The target is tRNA 2-thiouridine synthesizing protein E from Paucidesulfovibrio, and the binder is a nanobody.

Target sequence: MATVEFNGKSFEVDEDGFLQSFDGWNPDWVEYVKEQEGIAEITDDHQKVIEFLQDYYKKNGIAPMVRILSKVTGFKLKQIYELFPSGPGKGACKMAGLPKPTGCV

Starting nanobody: QVQLQESGGGLVQAGGSLRLTCALSERPRYINKLGWFRQPPGKEREFVASLSVRLGIPHYTDSVKGRFTISRDNAENTLYLQMNSLKTEDTAVYYCAAAYLAGTRRVSEYNYWGQGTQVTVSS

In silico complex, binder last:
């Protein structure tokens, strides 16, 4: 278990850097992961992915499969990697504050 | 900081309609959920409806399903609540709210609040 300090905020993370408590998510977490991913700017497209992931996770208790993410957002897998260099799991799900997914590829 | 301002409340007879409007002072960064809550006389603030900002997915508390519609105008940065077939139990102060975290229905999870607008439904 580790703690990340960013922008005056403390975040508890697991051994892979995922947020321990979904309810602890806030915009500073997005900025932190943005820097870790080397993303220059968080666009509306990034935020659309984050919004869907959070809404889906809150309703279902698990991350969506990539096919579902792509269908609802309209972004193909290639576009998701362009937005999130580490991909839908380690990139997008992490930035959205979801726990480390087992099925997100 | 984003500021929220409700309008459109008033007195209406049961069976009537009202449309509430919530003006947002700016497009807040990382806001993922907009919502309407209400506080009936002598009760705690309760969830009414929410709308995901970018996907437009609505959710409603059971007692208002089929009667209330949440919507927004992206260009005007405005949230609406169309309230039809009003009942006396809909009497409350209505608040609009905004949250960073999507999928929220709890008062404690919303970060920004309006001042409220009174809706009174007479029999």
């Amino acid at each position: 278990m580790a703690t990340v300090e960013f922008n005056g905020k403390s975040f508890e993370v697991d051994e892979d850097g995922f947020l321990q408590s979904f309810d602890g998510w806030n915009p500073d977490w997005v900025e932190y992961v943005k820097e870790q991913e080397g993303i220059a700017e968080i666009t509306d497209d990034h935020q659309k992915v984050i919004e869907f992931l959070q809404d889906y996770y809150k309703k279902n208790g698990i991350a969506p499969m990539v096919r579902i993410l792509s269908k609802v957002t309209g972004f193909k897998l290639k576009q998701i990697y362009e937005l999130f260099p580490s991909g839908p799991g380690k990139g997008a799900c992490k930035m959205a504050g979801l726990p480390k997914p087992t099925g997100c590829v | 900081q984003v500021q929220l301002q409700e309008s459109g409340g008033g007195l209406v007879q049961a069976g009537g309609s009202l449309r509430l409007t919530c003006a947002l002072s700016e497009r807040p960064r990382y806001i993922n959920k907009l919502g309407w809550f209400r506080q009936p006389p002598g009760k705690e603030r309760e969830f009414v409806a929410s709308l995901s900002v970018r996907l437009g997915i609505p959710h409603y508390t059971d007692s208002v399903k089929g009667r209330f519609t949440i919507s927004r105008d992206n260009a005007e940065n405005t949230l609406y609540l169309q309230m039809n077939s009003l009942k006396t139990e809909d009497t409350a102060v209505y608040y609009c709210a905004a949250a960073y975290l999507a999928g929220t229905r709890r008062v404690s999870e919303y970060n920004y609040w309006g001042q409220g607008t009174q809706v009174t439904v007479s029999s």

The target's site is mostly helical. It includes acidic Glu31, Asp44, Glu51 and Asp55, basic Lys48 and Lys58, polar Gln47 and Gln54, and hydrophobic Phe22, Trp25 and Pro27. Numbering runs sequentially along each chain, without an antibody scheme, and every swap is in the nanobody. All structures and outcomes here are model predictions, so experiments might show something different. The starting nanobody is the first running best.

## Variant 1

Q: Does swapping tyrosine 100 to alanine and glutamate 109 to aspartate strengthen predicted binding?

A: No, it weakens greatly, and no reliable pose emerges. In CDR3, Tyr100 rests on target Trp25 and Pro27, while Glu109 forms a salt bridge with target Lys58. The shorter replacements may not reach these partners.

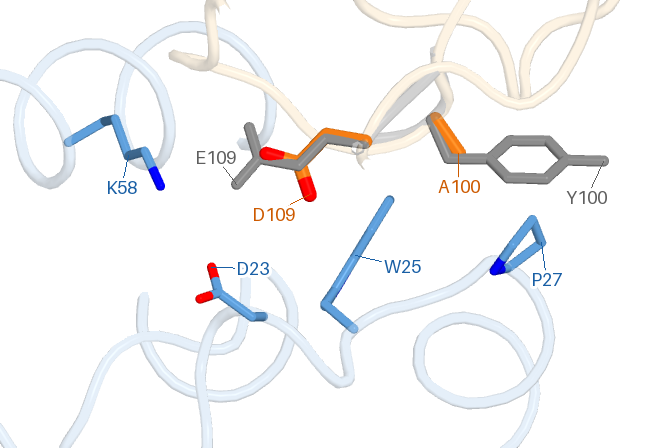
Tyrosine 100 to alanine and glutamate 109 to aspartate, overlaid on the earlier pose near target Trp25 and Lys58, with old side chains gray, new ones orange and target residues blue. Here and below, any dashes link polar atoms that lie close in one sampled model; the description keeps to bonds found in a majority of the models.

## Variant 2

Q: Weaker or stronger in prediction: tyrosine 30 to tryptophan, tyrosine 100 to leucine and alanine 102 to asparagine?

A: Much weaker, with no dependable placement. Tyr30 in CDR1 lies against target Pro27, Val30 and Ile42 and hydrogen-bonds to Glu31, while Ala102 nestles against target Glu51, Gln54 and Asp55. Larger residues may crowd both spots, and Leu100 lacks a ring.

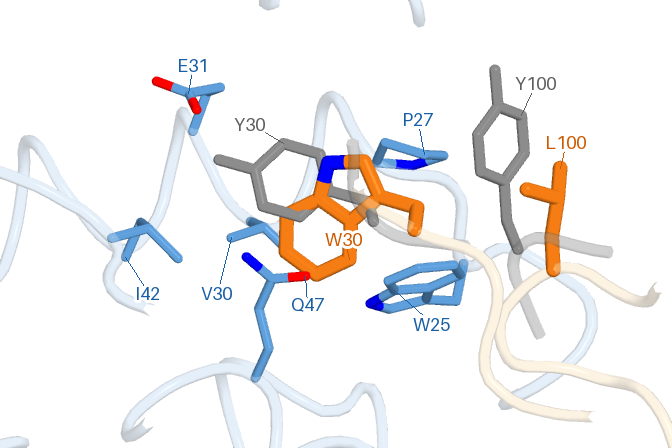
Tyrosine 30 to tryptophan and tyrosine 100 to leucine, near target Trp25, Pro27 and Glu31.

## Variant 3

Q: With arginine 54 to glutamate and leucine 101 to tyrosine, is binding expected to be worse?

A: Yes, far worse, and the pose is uncertain. Arg54 in CDR2 pairs with target Glu51, which would probably repel a glutamate. Tyrosine may also fit poorly where Leu101 meets target Phe22 and Trp25.

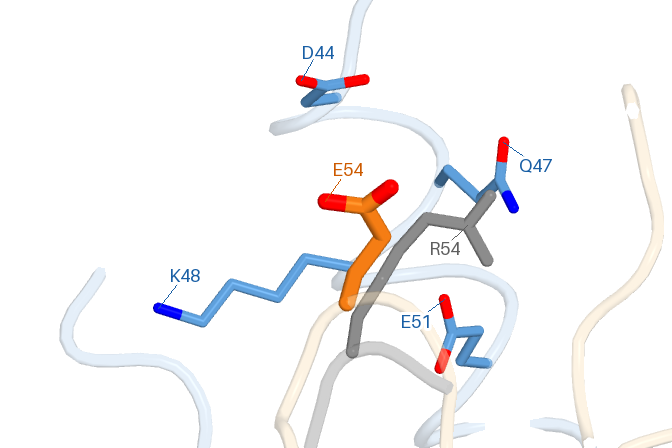
Arginine 54 to glutamate, near target Asp44 and Glu51.

## Variant 4

Q: Where do tyrosine 100 to methionine and alanine 102 to tyrosine leave predicted binding?

A: Far behind the running best, without a trustworthy pose. Methionine removes the ring lying on target Trp25 and Pro27, and Tyr102 may be too bulky to sit close to target Gln54.

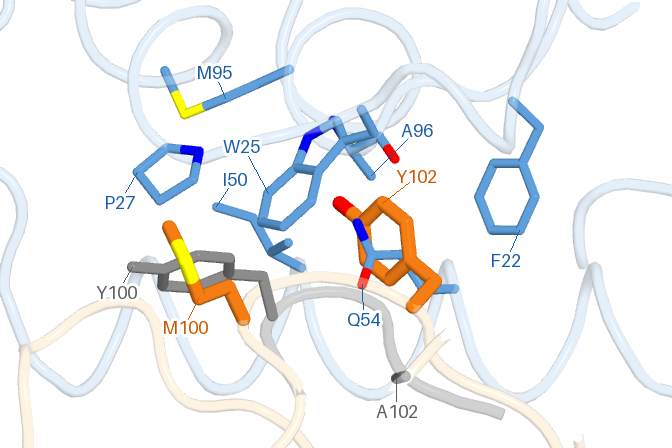
Alanine 102 to tyrosine and tyrosine 100 to methionine, overlaid on the earlier pose near target Trp25 and Gln54.

## Variant 5

Q: If we swap arginine 54 to proline and histidine 59 to leucine, do we lose predicted affinity?

A: Yes, it falls sharply, and the model cannot settle on a pose. His59 only grazes the target, so proline is the likelier cause: it cannot donate the backbone hydrogen bond that Arg54 appears to give target Glu51.

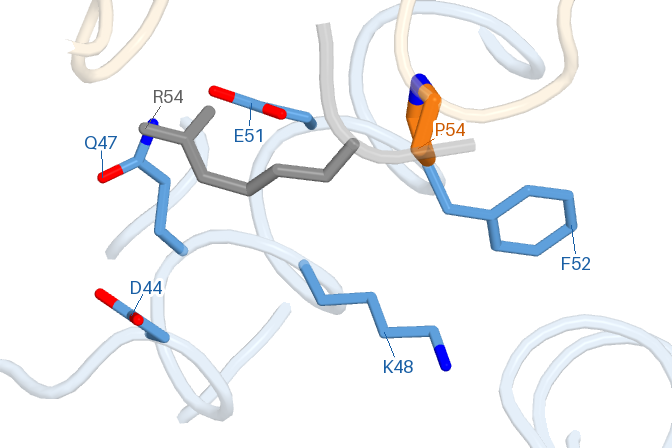
Arginine 54 to proline, near target Gln47 and Glu51.

## Variant 6

Q: Is affinity predicted to rise or fall with arginine 54 to leucine and leucine 101 to methionine?

A: To rise, making this the running best. Leu54 gives up the salt bridge to target Glu51 but keeps the backbone bond, lying along target Asp44, Gln47, Lys48 and Glu51. The carbon stems of these polar residues may suit an uncharged neighbour. Met101 still meets target Phe22 and Trp25, and either swap could supply the gain.

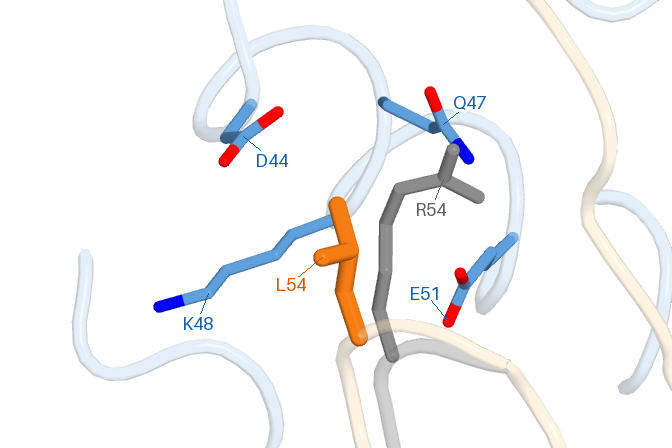
Arginine 54 to leucine, near target Asp44, Gln47, Lys48 and Glu51.

## Variant 7

Q: Does swapping lysine 33 to valine and leucine 54 to isoleucine strengthen modelled binding?

A: Yes, and both swaps carry forward. Val33 loses the salt bridge to target Asp55, while Ile54 keeps leucine's contacts. Nearby, the nanobody's Ser52 gains a hydrogen bond to target Glu51, and its Leu55 regains target Val72. CDR2 may therefore be better seated.

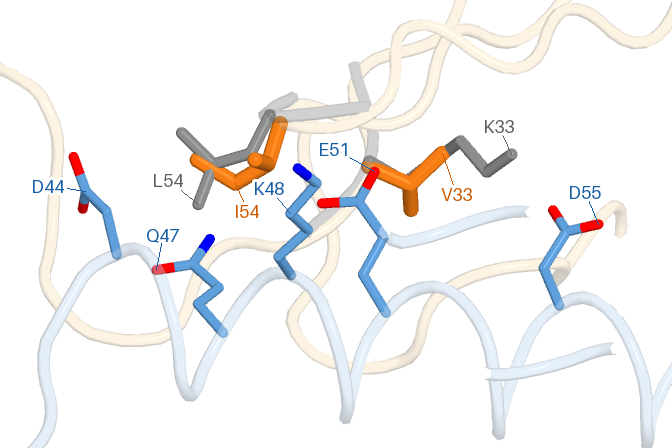
Leucine 54 to isoleucine and lysine 33 to valine, near target Glu51 and Asp55.

## Variant 8

Q: Weaker or stronger in the model: isoleucine 54 to histidine with tyrosine 100 to phenylalanine?

A: Neither, so the running best stays. His54 loses target Asp44 but keeps the backbone bond to target Glu51. Phe100 still covers target Trp25 and Pro27, suggesting that the ring matters more than the hydroxyl.

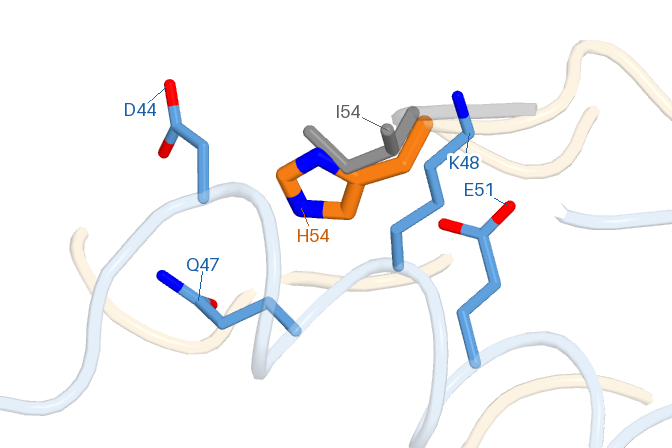
Isoleucine 54 to histidine, near target Asp44 and Glu51.

## Variant 9

Q: With isoleucine 54 to phenylalanine and alanine 102 to leucine, is predicted binding worse?

A: Yes, much worse. Phe54 keeps isoleucine's contacts, but Leu102 leaves target Glu51 and Gln54 for Asp55 and Lys58. The nanobody's Ile31 and Asn32 also lose hydrogen bonds to target Gln47. Extra bulk at 102 plausibly displaces CDR3.

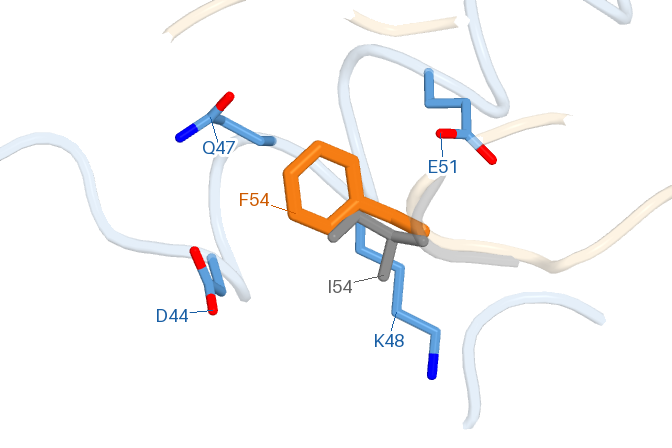
Isoleucine 54 to phenylalanine, near target Gln47 and Glu51.

## Variant 10

Q: Where does predicted binding stand with arginine 27 to serine, isoleucine 54 to lysine and glycine 103 to valine?

A: Far behind, with no credible pose. Serine cannot replace Arg27's salt bridge to target Asp44, Lys54 brings positive charge near target Lys48, and Val103 may restrict CDR3. Any of these could contribute.

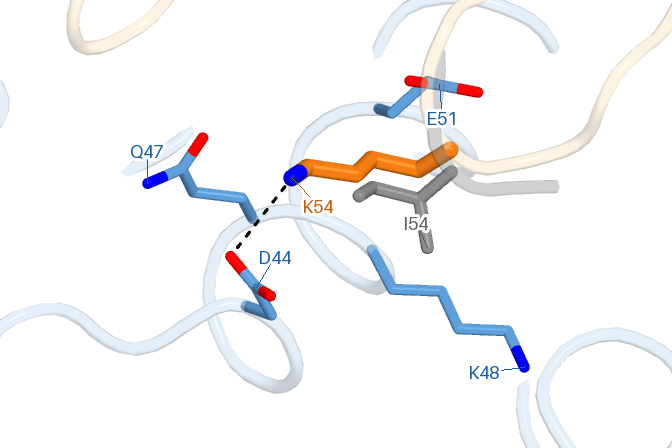
Isoleucine 54 to lysine, near target Lys48 and Glu51.

## Variant 11

Q: If we swap tyrosine 30 to arginine and isoleucine 54 to tyrosine, do we lose modelled affinity?

A: No, it holds about level, and the running best stays. Arg30 loses target Val30 and Ile42 but takes over the salt bridge to target Glu31 from the nanobody's Arg29. Tyr54 keeps isoleucine's contacts, so that position seems to have room for a ring.

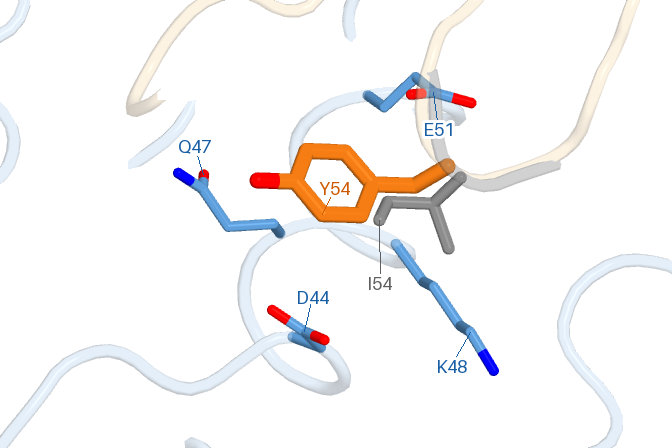
Isoleucine 54 to tyrosine, near target Gln47 and Lys48.

## Variant 12

Q: Are arginine 29 to tyrosine and tyrosine 100 to glycine predicted to gain or lose affinity?

A: To lose it. Tyr29 gives up a salt bridge and takes over contacts with target Glu31 and Ile42 from its neighbour Tyr30. Gly100 only brushes target Trp25 and leaves Pro27, probably sacrificing useful hydrophobic contact.

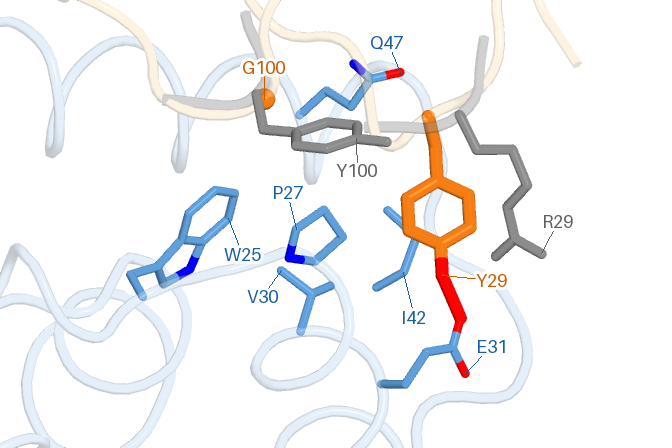
Arginine 29 to tyrosine and tyrosine 100 to glycine, near target Trp25, Glu31 and Ile42.

## Variant 13

Q: Do serine 52 to tryptophan, tyrosine 100 to phenylalanine and glycine 103 to proline strengthen computed binding?

A: No, it weakens greatly. Trp52 trades serine's hydrogen bond to target Glu51 for one to Asp55, and the nanobody's Leu55 lifts off target Lys48 and Val72. Phe100 loses target Trp25 here but was tolerated earlier, so bulk at 52 or stiffness at 103 seems more likely responsible.

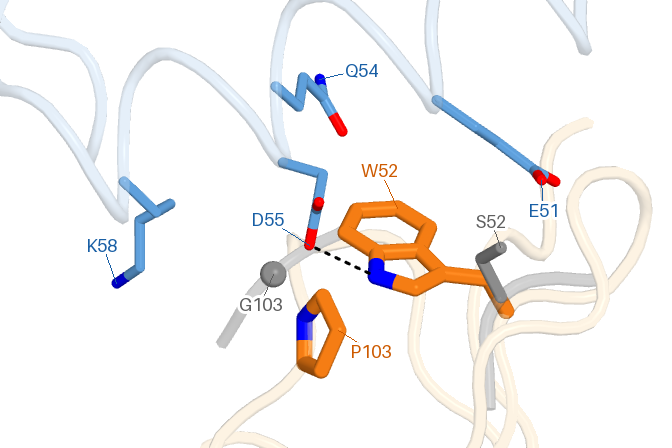
Serine 52 to tryptophan and glycine 103 to proline, near target Glu51, Asp55 and Lys58.

## Variant 14

Q: Weaker or stronger in prediction: tyrosine 30 to arginine, serine 52 to glycine and tyrosine 100 to serine?

A: Weaker. Arg30 forms salt bridges with target Asp28 and Glu31, but Gly52 has no hydroxyl to offer target Glu51. Ser100 still touches target Trp25 and Pro27, presumably covering less than a ring does.

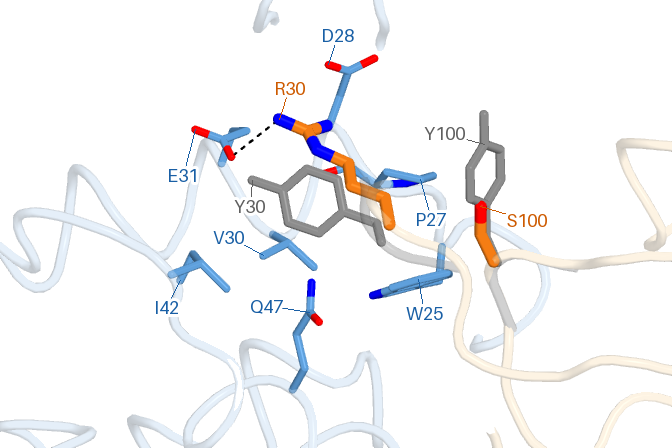
Tyrosine 30 to arginine and tyrosine 100 to serine, near target Trp25, Asp28 and Glu31.

## Variant 15

Q: With arginine 27 to leucine, serine 52 to arginine and tyrosine 100 to methionine, is binding expected to be worse?

A: Yes, far worse, and the pose changes. Arg52 forms salt bridges with target Glu51 and Asp55, but Leu27 loses the one to target Asp44, and Met100 finds no stable contact. The long arginine may force the move.

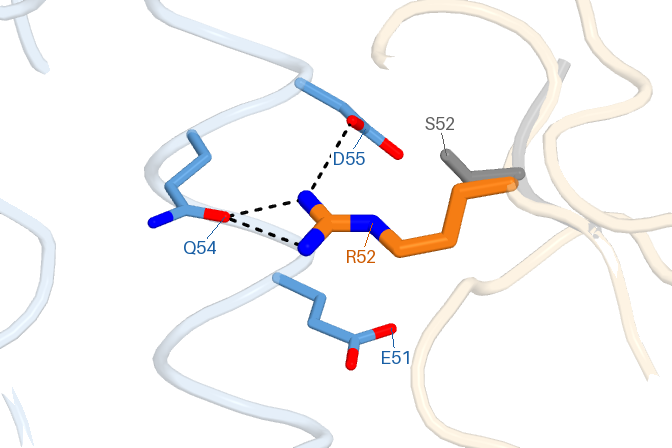
Serine 52 to arginine near target Glu51, Gln54 and Asp55, with the old binder overlaid on the new pose.

## Variant 16

Q: Where do isoleucine 54 to histidine, tyrosine 100 to glycine and threonine 104 to valine leave modelled binding?

A: Behind the running best. His54 adds a hydrogen bond to target Gln47, and Val104, like threonine, only skims target Lys58. Gly100 again loses its hold on target Trp25 and Pro27, making it the likeliest cause.

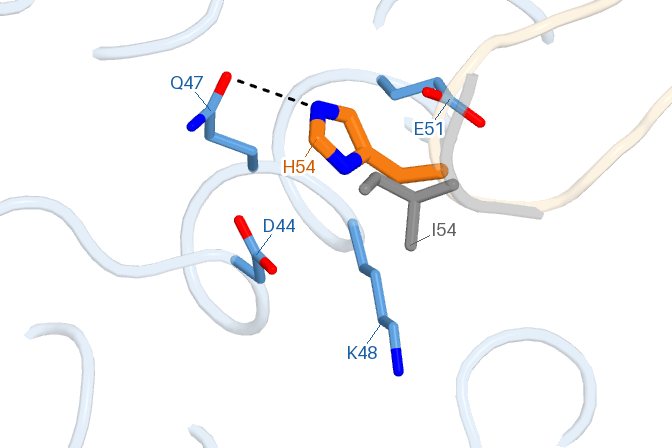
Isoleucine 54 to histidine, near target Gln47 and Glu51.

## Variant 17

Q: If we swap tyrosine 30 to phenylalanine and glycine 103 to arginine, do we lose predicted affinity?

A: Yes, heavily. Phe30 keeps the hydrophobic contacts but cannot hydrogen-bond to target Glu31. Arg103 pairs with target Asp55 but approaches the like-charged target Lys59. It may also displace the nanobody's Ile57 and His59, which both lose target Asp55.

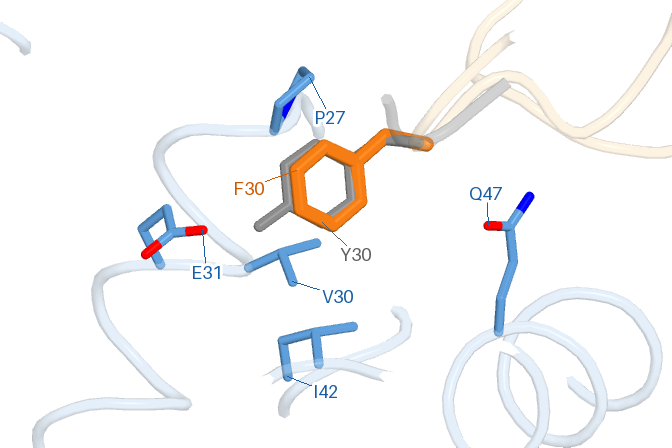
Tyrosine 30 to phenylalanine, near target Glu31 and Ile42.

## Variant 18

Q: Is affinity predicted to rise or fall with alanine 102 to asparagine and threonine 104 to tryptophan?

A: To fall steeply. Asn102 moves from target Glu51 to Phe22 and Trp25, while Trp104 lies against target Lys58 and Lys59. The nanobody's Met101 loses target Lys58. The added contacts do not explain the drop, though a crowded CDR3 might.

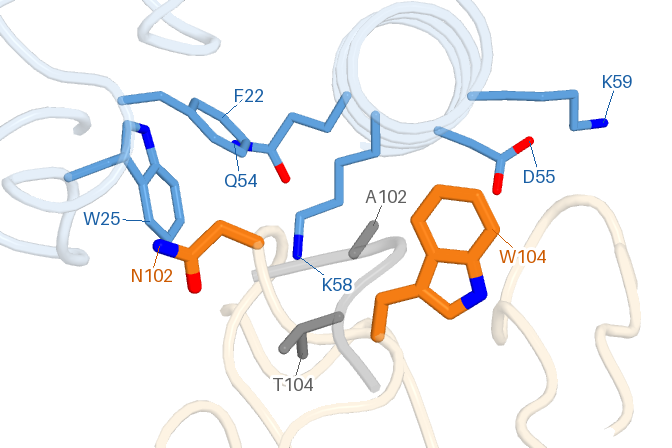
Alanine 102 to asparagine and threonine 104 to tryptophan near target Trp25 and Lys58, with the old binder overlaid on the new pose.

## Variant 19

Q: Do asparagine 32 to leucine, isoleucine 54 to histidine and threonine 104 to glycine strengthen predicted binding?

A: Yes, and all three carry forward. Leu32 in CDR1 trades a hydrogen bond to target Gln47 for broader contact with Gln47, Ile50 and Glu51. His54 keeps isoleucine's contacts. Gly104 hardly meets the target but may loosen CDR3, where Ala102 gains a backbone bond to target Lys58. No swap can be credited alone.

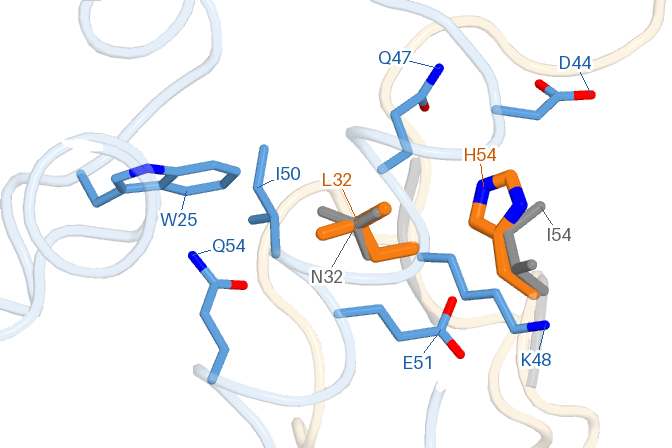
Isoleucine 54 to histidine and asparagine 32 to leucine, near target Gln47, Ile50 and Glu51.

## What this target wants

Variant 19 is the best overall, with a confidently modelled interface and far better predicted binding than the start. It carries Leu32, Val33, His54, Met101 and Gly104.

Final nanobody: QVQLQESGGGLVQAGGSLRLTCALSERPRYILVLGWFRQPPGKEREFVASLSVHLGIPHYTDSVKGRFTISRDNAENTLYLQMNSLKTEDTAVYYCAAAYMAGGRRVSEYNYWGQGTQVTVSS

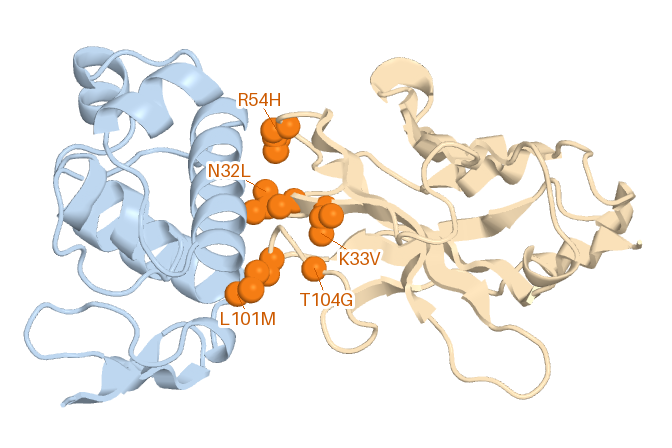
The whole final complex, with the target pale blue, the binder pale orange and changed side chains as orange spheres.

Every variant combines swaps, so preferences at single positions are inferences. The predictions favor a CDR2 that grips target Glu51 through Ser52 and the backbone of residues 53 to 55, with Leu55 against target Phe52 and Val72. Position 54 accepts leucine, isoleucine, histidine or tyrosine.

In CDR1, they favor leucine at 32 against target Ile50, and a side chain at 30, tyrosine or arginine, that can bond to target Glu31. In CDR3, they favor a ring at 100 beside target Pro27, methionine at 101 against target Phe22 and Trp25, and small residues from 102 to 104, with Glu109 reaching target Lys58.

They argue against glutamate, lysine or proline at 54, losing the ring at 100, and bulk at 52, 102 or 103. Although the site is rich in charges, close fit appears to matter more than extra salt bridges.